Student: What kind of surface does this minibinder cover? The target is a cytidyltransferase-like domain-containing protein from Mesangiospermae.

Target: MQSILEQVELRSVTWLSYCVSHLFRAIANACKVPGTFVPDLIESDVSDEQEREFSEDQELEQLINGEISFKVYPFSKDNSNGERRIILPGSFNPLHEGHLKLLEVATSICGGGYPCFEISAINADKPPLSISQIKDRVKQFEKAGKTIILSNQPYFYKKAEIFPGSAFVIGADTAARLINPKYYDGDYNKMLMILNGCKATGCTFLVGGRNVDGVFKVLDDLDIPEELKDMFITIPEEKFRIDISSTELRKKLGKQ

Starting binder: EMTEDELFEDFIDNPEKYGYSASDAKRFIGLLPNMFSDDYEDFKEEFKEAIREGRKPKLPRRF

In silico complex, binder last:
Amino acid sequence: MQSILEQVELRSVTWLSYCVSHLFRAIANACKVPGTFVPDLIESDVSDEQEREFSEDQELEQLINGEISFKVYPFSKDNSNGERRIILPGSFNPLHEGHLKLLEVATSICGGGYPCFEISAINADKPPLSISQIKDRVKQFEKAGKTIILSNQPYFYKKAEIFPGSAFVIGADTAARLINPKYYDGDYNKMLMILNGCKATGCTFLVGGRNVDGVFKVLDDLDIPEELKDMFITIPEEKFRIDISSTELRKKLGKQ
Amino acid sequence: EMTEDELFEDFIDNPEKYGYSASDAKRFIGLLPNMFSDDYEDFKEEFKEAIREGRKPKLPRRF
């Protein structure tokens, strides 16, 4: 007599094992027969681990295809408990001490909150990250004991829609690009419309100083439109100044 | 003669001069205000290396 396992279509063994386990439990309960149920085999640690791994891969596929908007790692941290998110978005290739210090300082300036790193798994100009690439990026944060959000939105105005009321931590160079009409087809009103959309979600930008072409730039160097000024908040230079970059770190490692 | 920084700004302002379609240029320009500091520096350095080597500059790498 063929088992249910032998009749399984091309689905994973983990999913089949889960289904079989629940079927046997239901039959045993209906019969009320003590000792006939095989609980350790059906509800073993192997079944729980296989179910968790299958679920995680499926959620990452859902993220990439747009069925869910974000996923938080570690899983125990996927709820902010009503705290305001303080989000440092980036590629983190690699994550370095400058990133860690910046988010710590930004959170302190906000008087606390829920500090998160964030990576977009989807690029506007390129294919999405593969599952393997995503897992490699997440591993950095696991090793550092930090919370990472994977999102499917590379644009700040879209991030603001999925994380309303959040503070986004950015460099002064990024802030300068956000307010430059040339990146909106030279259309100043289009720029204002998009950025007012961010403001309407309750989001703000915390702006850290950044060395740009030998000149240290800060928020006060920028000509922020008057109606947007309250959305941009300075991270004081005396609290944070980092000159380390992921590019230079990779070059140093690659030379060896 | 233009410096590498001036060439980079020319590339940003006129990607079609560097062999990109109008559609690709428009998507690329729209990404730049959302590009993180480290990614922008990576892009700028890759551009400079391409110019030094006589290669076509690539659109930015992301992650």

Tutor: It covers a mix of loops and helices. The target's Tyr155, Phe156, Leu178 and Tyr183 offer nonpolar surface, while its Ser91, His99, Asp173, Arg177 and Arg210 offer polar partners. All structures and binding effects here are computed and would need testing by experiment.

Student: What does Asn34→Asp do in the binder's second helix?

Tutor: It is predicted to bind more weakly, with no reliable placement on the target. Asn34 lies against the target's Tyr155 and Phe156 and hydrogen-bonds to the Phe156 backbone. Aspartate has a similar shape, but losing the amide donor and putting charge beside aromatic rings probably costs binding.

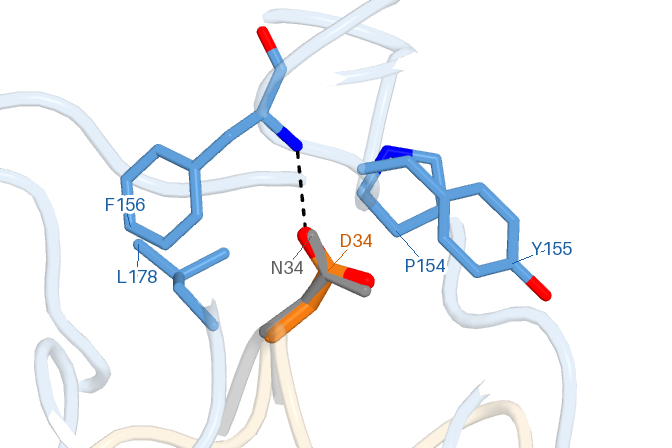
Asn34→Asp near the target's Pro154, Tyr155, Phe156 and Leu178, with the old side chain gray, the new one orange and target residues blue. Only one of the repeated predictions is pictured each time, with dashes for its possible hydrogen bonds; some don't hold up in repeat predictions, and the text doesn't count them.

Student: And Asn34→Ala/Ser37→Arg/Tyr40→Arg?

Tutor: This candidate is predicted to bind far more weakly, and its position is uncertain. In the starting design, still our reference, Ser37 hydrogen-bonds to the target's Asp173 and Arg210, and Tyr40 rests on its Arg177. New arginines could crowd and repel those already there, but Asn34's amide disappears too, so the causes are entangled.

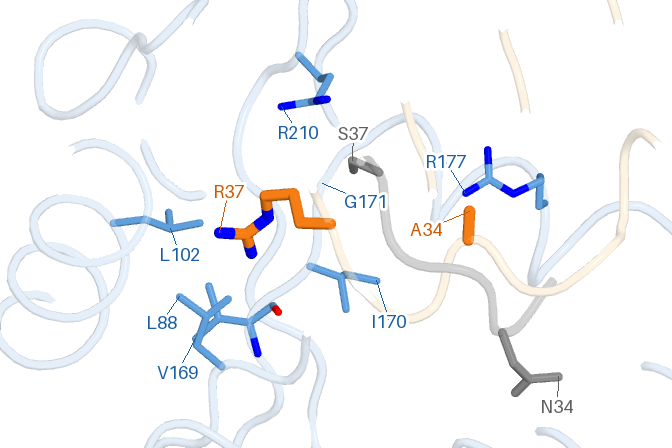
Ser37→Arg and Asn34→Ala laid onto the earlier pose, with target residues including Gly171, Arg177 and Arg210.

Student: What about Leu59→Trp, in the tail?

Tutor: It is predicted to bind more tightly and becomes the reference. Neither side chain makes a lasting target contact here, so the contacts leave the gain unexplained.

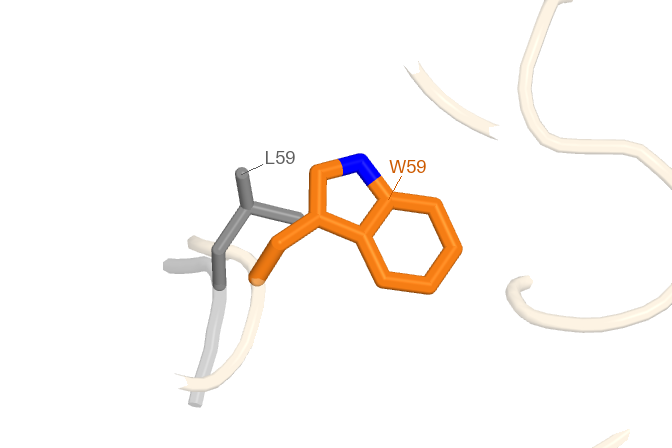
Leu59→Trp, with no target residue close enough to draw.

Student: How does Glu9→Gln/Ile29→Phe fare?

Tutor: The pair is predicted to bind more weakly. Glutamine gives up Glu9's salt bridge to the target's Lys182. Phenylalanine keeps Ile29's contact with target Tyr183 and reaches Lys182, but the binder's Lys26 leaves target Asp185. Either substitution could be responsible.

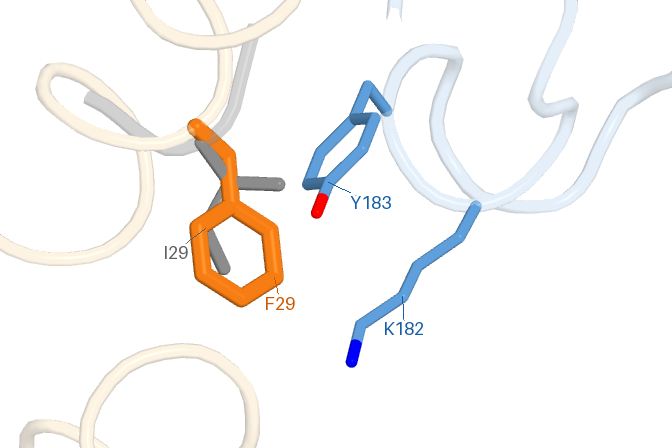
Ile29→Phe beside the target's Lys182 and Tyr183.

Student: Take Met35→Leu/Phe36→Tyr, in the loop after the second helix.

Tutor: Predicted binding is about the same. Tyrosine keeps the contacts with the target's Pro89, Gly90 and Phe156 and adds a hydrogen bond to its Lys159. Perhaps offsetting that, the binder loses hydrogen bonds from backbone position 35 to target Thr174 and from Asp38 to target His99.

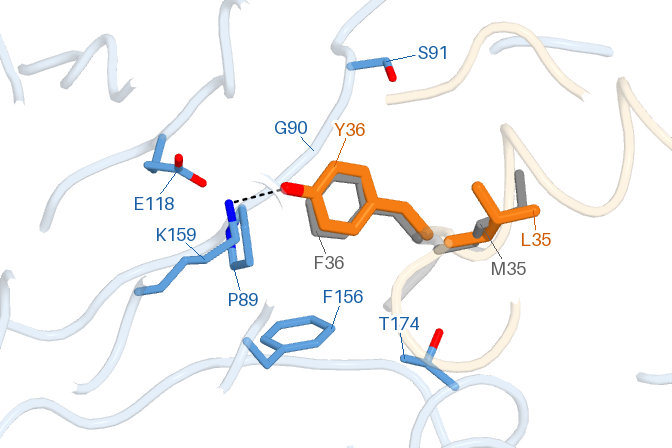
Phe36→Tyr and Met35→Leu among target residues including Pro89, Gly90, Phe156, Lys159 and Thr174.

Student: What happens with Asn34→Trp/Glu45→Thr/Arg61→Tyr?

Tutor: It is predicted to bind more weakly. Tryptophan reaches more nonpolar target surface, including Leu178, Ile194 and Leu195, but loses the Phe156 backbone bond, and the binder shifts. Thr45 forfeits a salt bridge to target Lys251, while position 61 remains peripheral. The extra contact apparently fails to repay the losses.

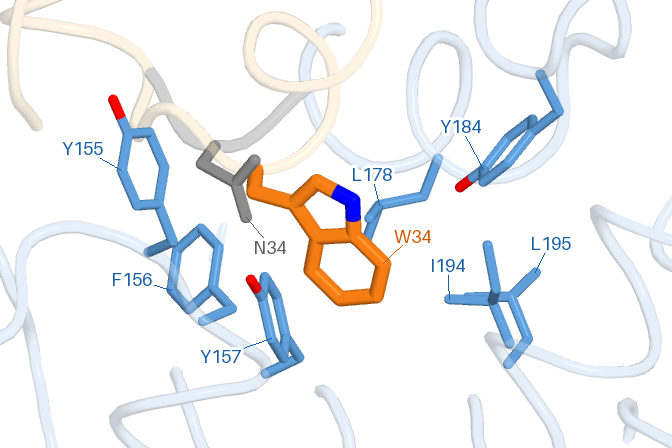
Asn34→Trp among target residues including Tyr155, Phe156, Leu178, Ile194 and Leu195.

Student: And Ile29→Lys/Gly30→Ala/Phe36→Pro?

Tutor: This one is predicted to bind more tightly, and all three substitutions carry forward. Yet contact shrinks: Lys29 only grazes the target's Tyr183, Ala30 stays marginal, and Pro36 keeps target Pro89 and Gly90 but leaves Phe156. Alanine may steady the helix and proline the loop, though neither effect is isolated.

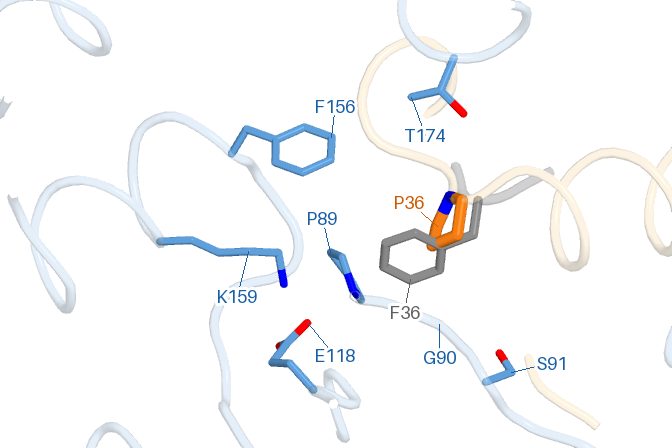
Phe36→Pro with target residues including Pro89, Gly90, Ser91 and Phe156.

Student: What comes of Ala30→Gly/Met35→Leu/Pro36→Asp?

Tutor: Predicted binding hardly moves. Position 30 stays marginal and Leu35 keeps the backbone bonds. Asp36 retains only target Gly90, while the binder's Asp38 gains contacts with target Ser245 and Ser246. So Ala30 and Pro36 seem dispensable, at least in this combination.

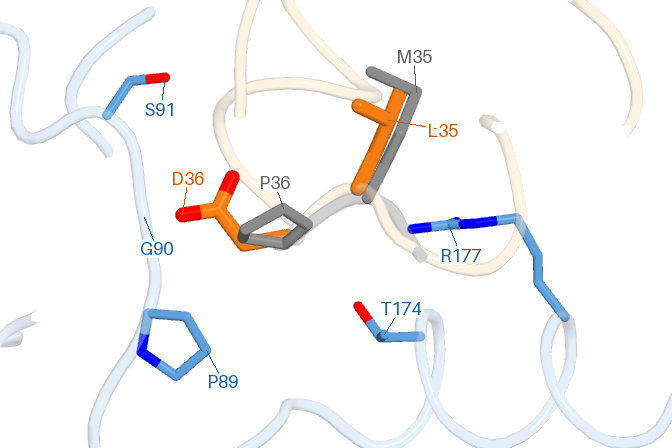
Pro36→Asp and Met35→Leu near the target's Pro89, Gly90, Ser91, Thr174 and Arg177.

Student: How about Tyr40→Lys/Asp42→Glu, in the third helix?

Tutor: It is predicted to bind much more weakly, with no dependable bound arrangement. Lysine puts positive charge where Tyr40's ring meets the target's Arg177. Glutamate keeps Asp42's charge, but its length may upset the hydrogen bond to target Thr247 and salt bridge to Arg250. Either could matter.

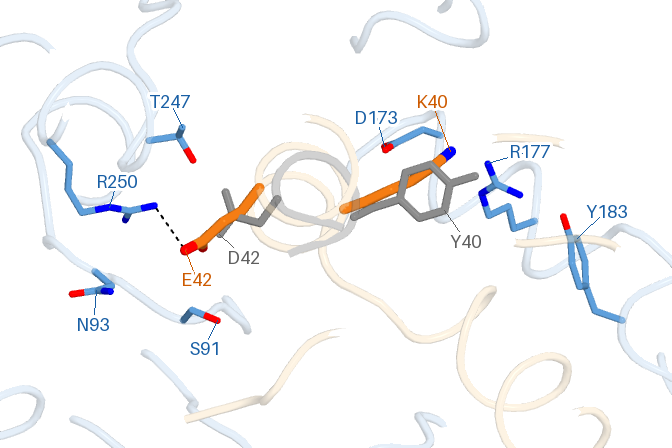
Asp42→Glu and Tyr40→Lys with target residues including Arg177, Thr247 and Arg250.

Student: What does Arg27→His/Arg61→Asp give?

Tutor: Binding is predicted to stay level. His27 still touches the target's Asp125 but loses the salt bridge, while Asp61 gains one with target Lys126, plus a backbone bond to Asn123. The changes may cancel.

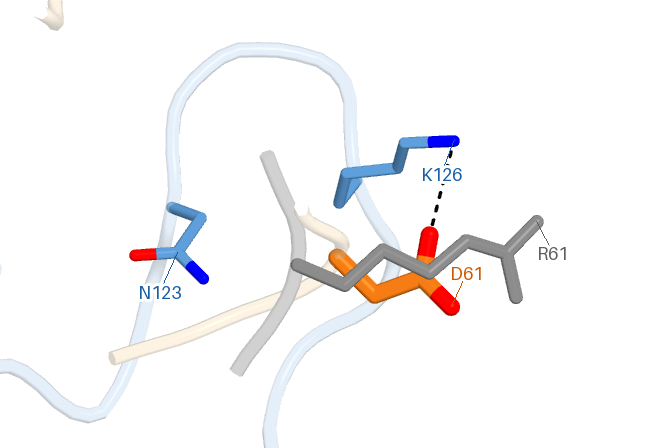
Arg61→Asp beside the target's Asn123 and Lys126.

Student: And Arg62→Ala alone?

Tutor: There is no clear change in predicted binding. Arginine's hydrogen bond to the backbone of target Ser120 disappears, and alanine merely brushes the target's Asn123 and Leu129. That bond seems to contribute little.

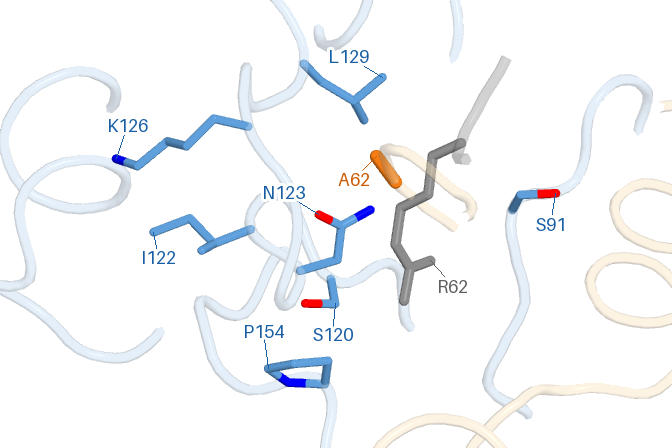
Arg62→Ala near target residues including Ser120, Asn123 and Leu129.

Student: What about Ala30→Lys/Pro33→Asp/Asp42→Val?

Tutor: This candidate is predicted to bind far more weakly and cannot be placed with confidence. Pro33 nestles against the target's Arg177, Leu178 and Tyr183, where a charged aspartate may be costly to bury. Valine cannot make Asp42's polar bonds, and Lys30 adds charge near target tyrosines, so no single cause stands out.

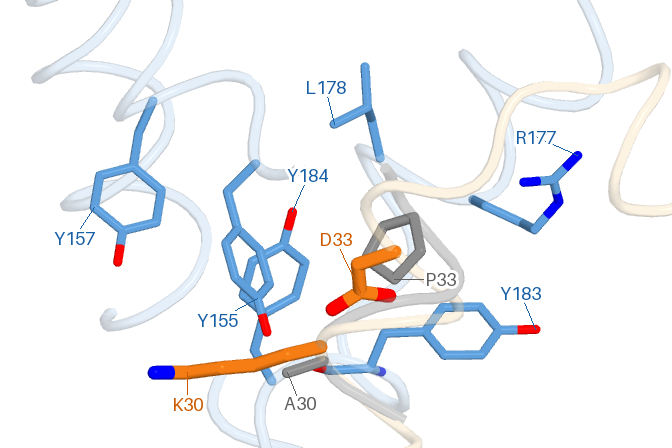
Pro33→Asp and Ala30→Lys laid onto the earlier pose, near target residues including Tyr155, Arg177, Leu178 and Tyr183.

Student: And Leu31→Ser/Pro33→Gly/Arg62→Ala?

Tutor: It is predicted to bind more weakly. Glycine only skims the surface Pro33 covers, and the binder's Glu9 loses its bridge to target Lys182. Since Leu31 has little target contact and Arg62→Ala is neutral alone, losing the proline ring is the likeliest explanation, though unproven.

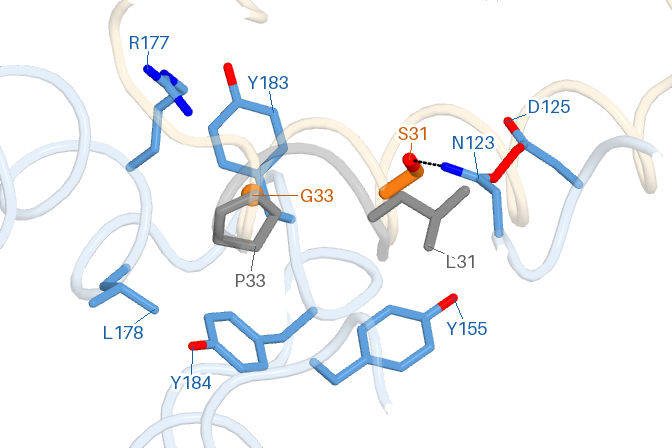
Pro33→Gly and Leu31→Ser with target residues including Asp125, Tyr155, Arg177, Leu178 and Tyr183.

Student: How does Glu9→His/Phe63→Ala compare?

Tutor: It is predicted to bind about as well as the reference. Histidine loses the bridge to target Lys182, and position 63 makes only faint contact either way. Glu9's bridge therefore looks optional here.

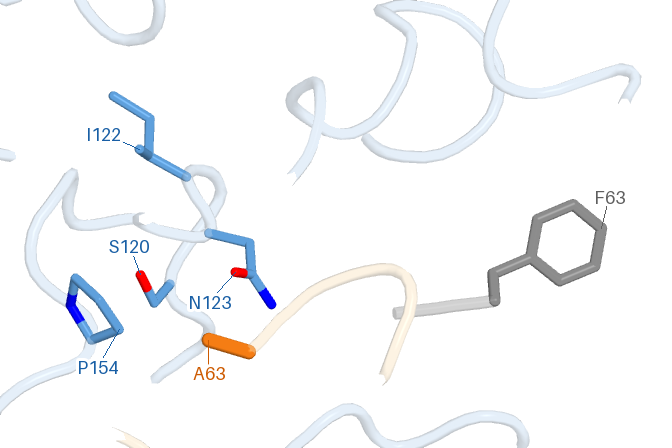
Phe63→Ala, with the old binder laid onto the new pose, near the target's Ser120, Ile122, Asn123 and Pro154.

Student: What of Asp5→Lys/Ala30→Met?

Tutor: Predicted binding is essentially unchanged. Lysine removes a like-charge pairing with the target's Asp213 but forms no salt bridge, and methionine only brushes its Tyr155, Tyr183 and Lys190. The binder's Glu9 again loses its bridge.

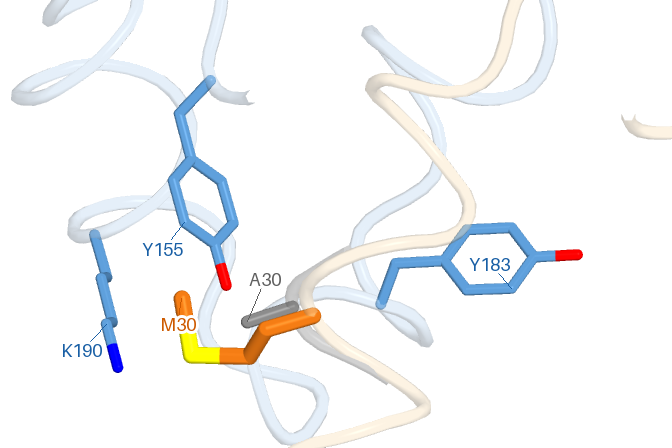
Ala30→Met beside the target's Tyr155, Tyr183 and Lys190.

Student: And Phe28→Leu/Met35→Leu?

Tutor: The pair is predicted to bind more tightly and becomes the reference. Leu28 loses a faint contact with target Asp125, and Leu35 keeps the backbone bonds to target Thr174 and Arg177. The gains lie elsewhere: the binder's Asp24 pairs with target Lys126, its Pro60 backbone bonds to target Asn123, and its Phe63 meets target Arg137, although its Arg61 leaves Lys126. The binder may settle differently, but neither substitution can claim the credit alone.

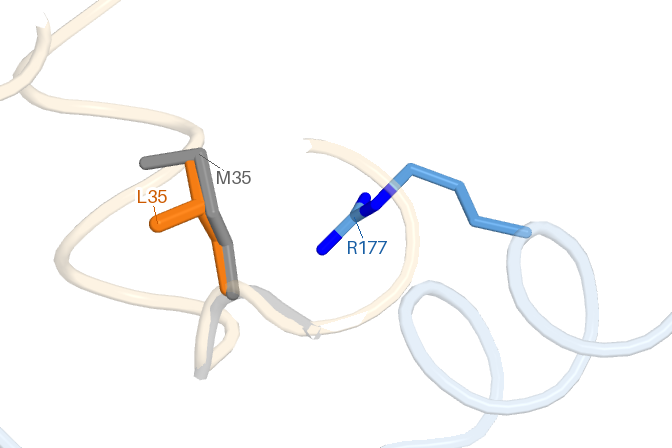
Met35→Leu beside the target's Arg177.

Student: What does Ile12→Val/Arg27→Lys/Phe63→Arg do?

Tutor: It leaves predicted binding much the same. Valine still rests on the target's Tyr183, and lysine preserves the bridge to its Asp125, so both keep the original chemistry. Arg63 loses contact with target Arg137 at no evident cost.

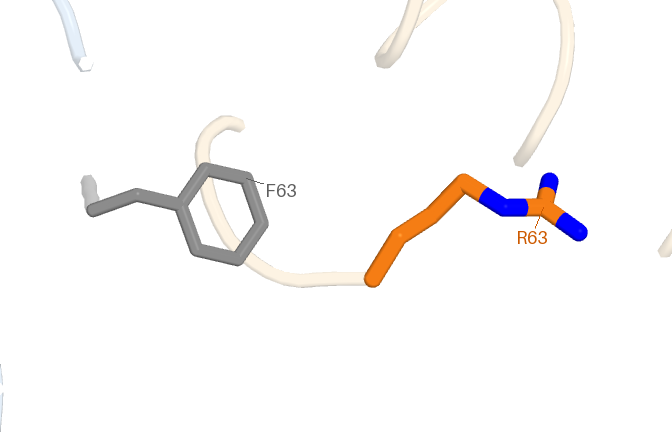
Phe63→Arg, with the old binder laid onto the new pose and no target residue close enough to draw.

Student: And Glu41→Asp?

Tutor: The prediction is again about even. Glu41 scarcely reaches the target's Arg210, whereas aspartate forms a salt bridge with it but also approaches the target's negative Asp173. Attraction and repulsion may balance.

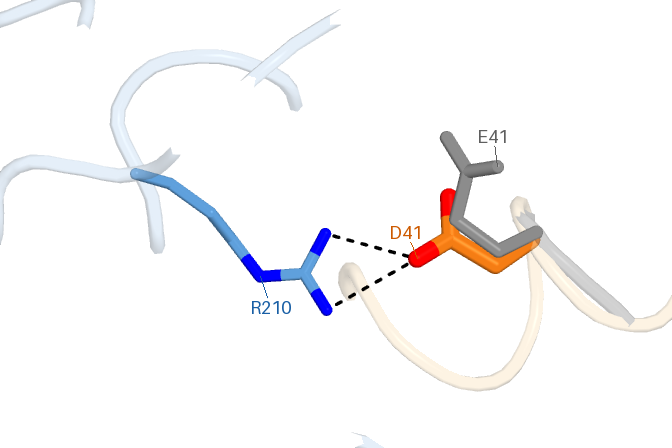
Glu41→Asp beside the target's Arg210.

Student: Which design comes out best overall?

Tutor: The one carrying Phe28→Leu/Ile29→Lys/Gly30→Ala/Met35→Leu/Phe36→Pro/Leu59→Trp. It is predicted to bind far more tightly than the start, with a confidently modelled interface in which Trp59 now touches the target's Lys126.

Final binder: EMTEDELFEDFIDNPEKYGYSASDAKRLKALLPNLPSDDYEDFKEEFKEAIREGRKPKWPRRF

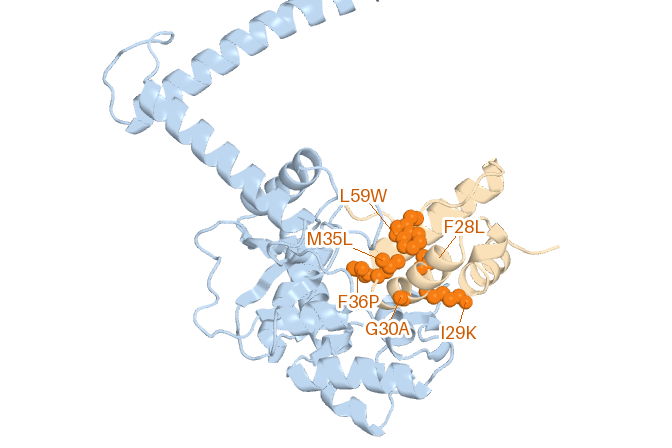
The final complex, with the target pale blue, the binder pale orange and side chains that differ from the start as orange spheres.

Student: So what does this target want from a binder?

Tutor: The predictions favor an interface centered on binder positions 32 to 40. The clearest preference is a small neutral amide, Asn34, bonding to the target's Phe156 backbone. They also favor Pro33's compact ring against target Leu178 and Tyr183, small polar Ser37 by target Asp173, and aromatic Tyr40 on target Arg177, though that evidence comes from combined substitutions. Asp42 is worth keeping on similar grounds, despite lacking a steady contact in the final model.

Binder positions 32 and 35 bond to target Arg177 through their backbones. Asp38 supplies an acid for target His99 and Arg210, and Asp39 for target Ser91, but neither is varied here. Positions 30 and 36 and the tail's end are more forgiving.

The predictions argue against acids at 33 or 34, great bulk at 34, and positive charge at 37 or 40. An added salt bridge or a larger contact area does not by itself mean tighter predicted binding.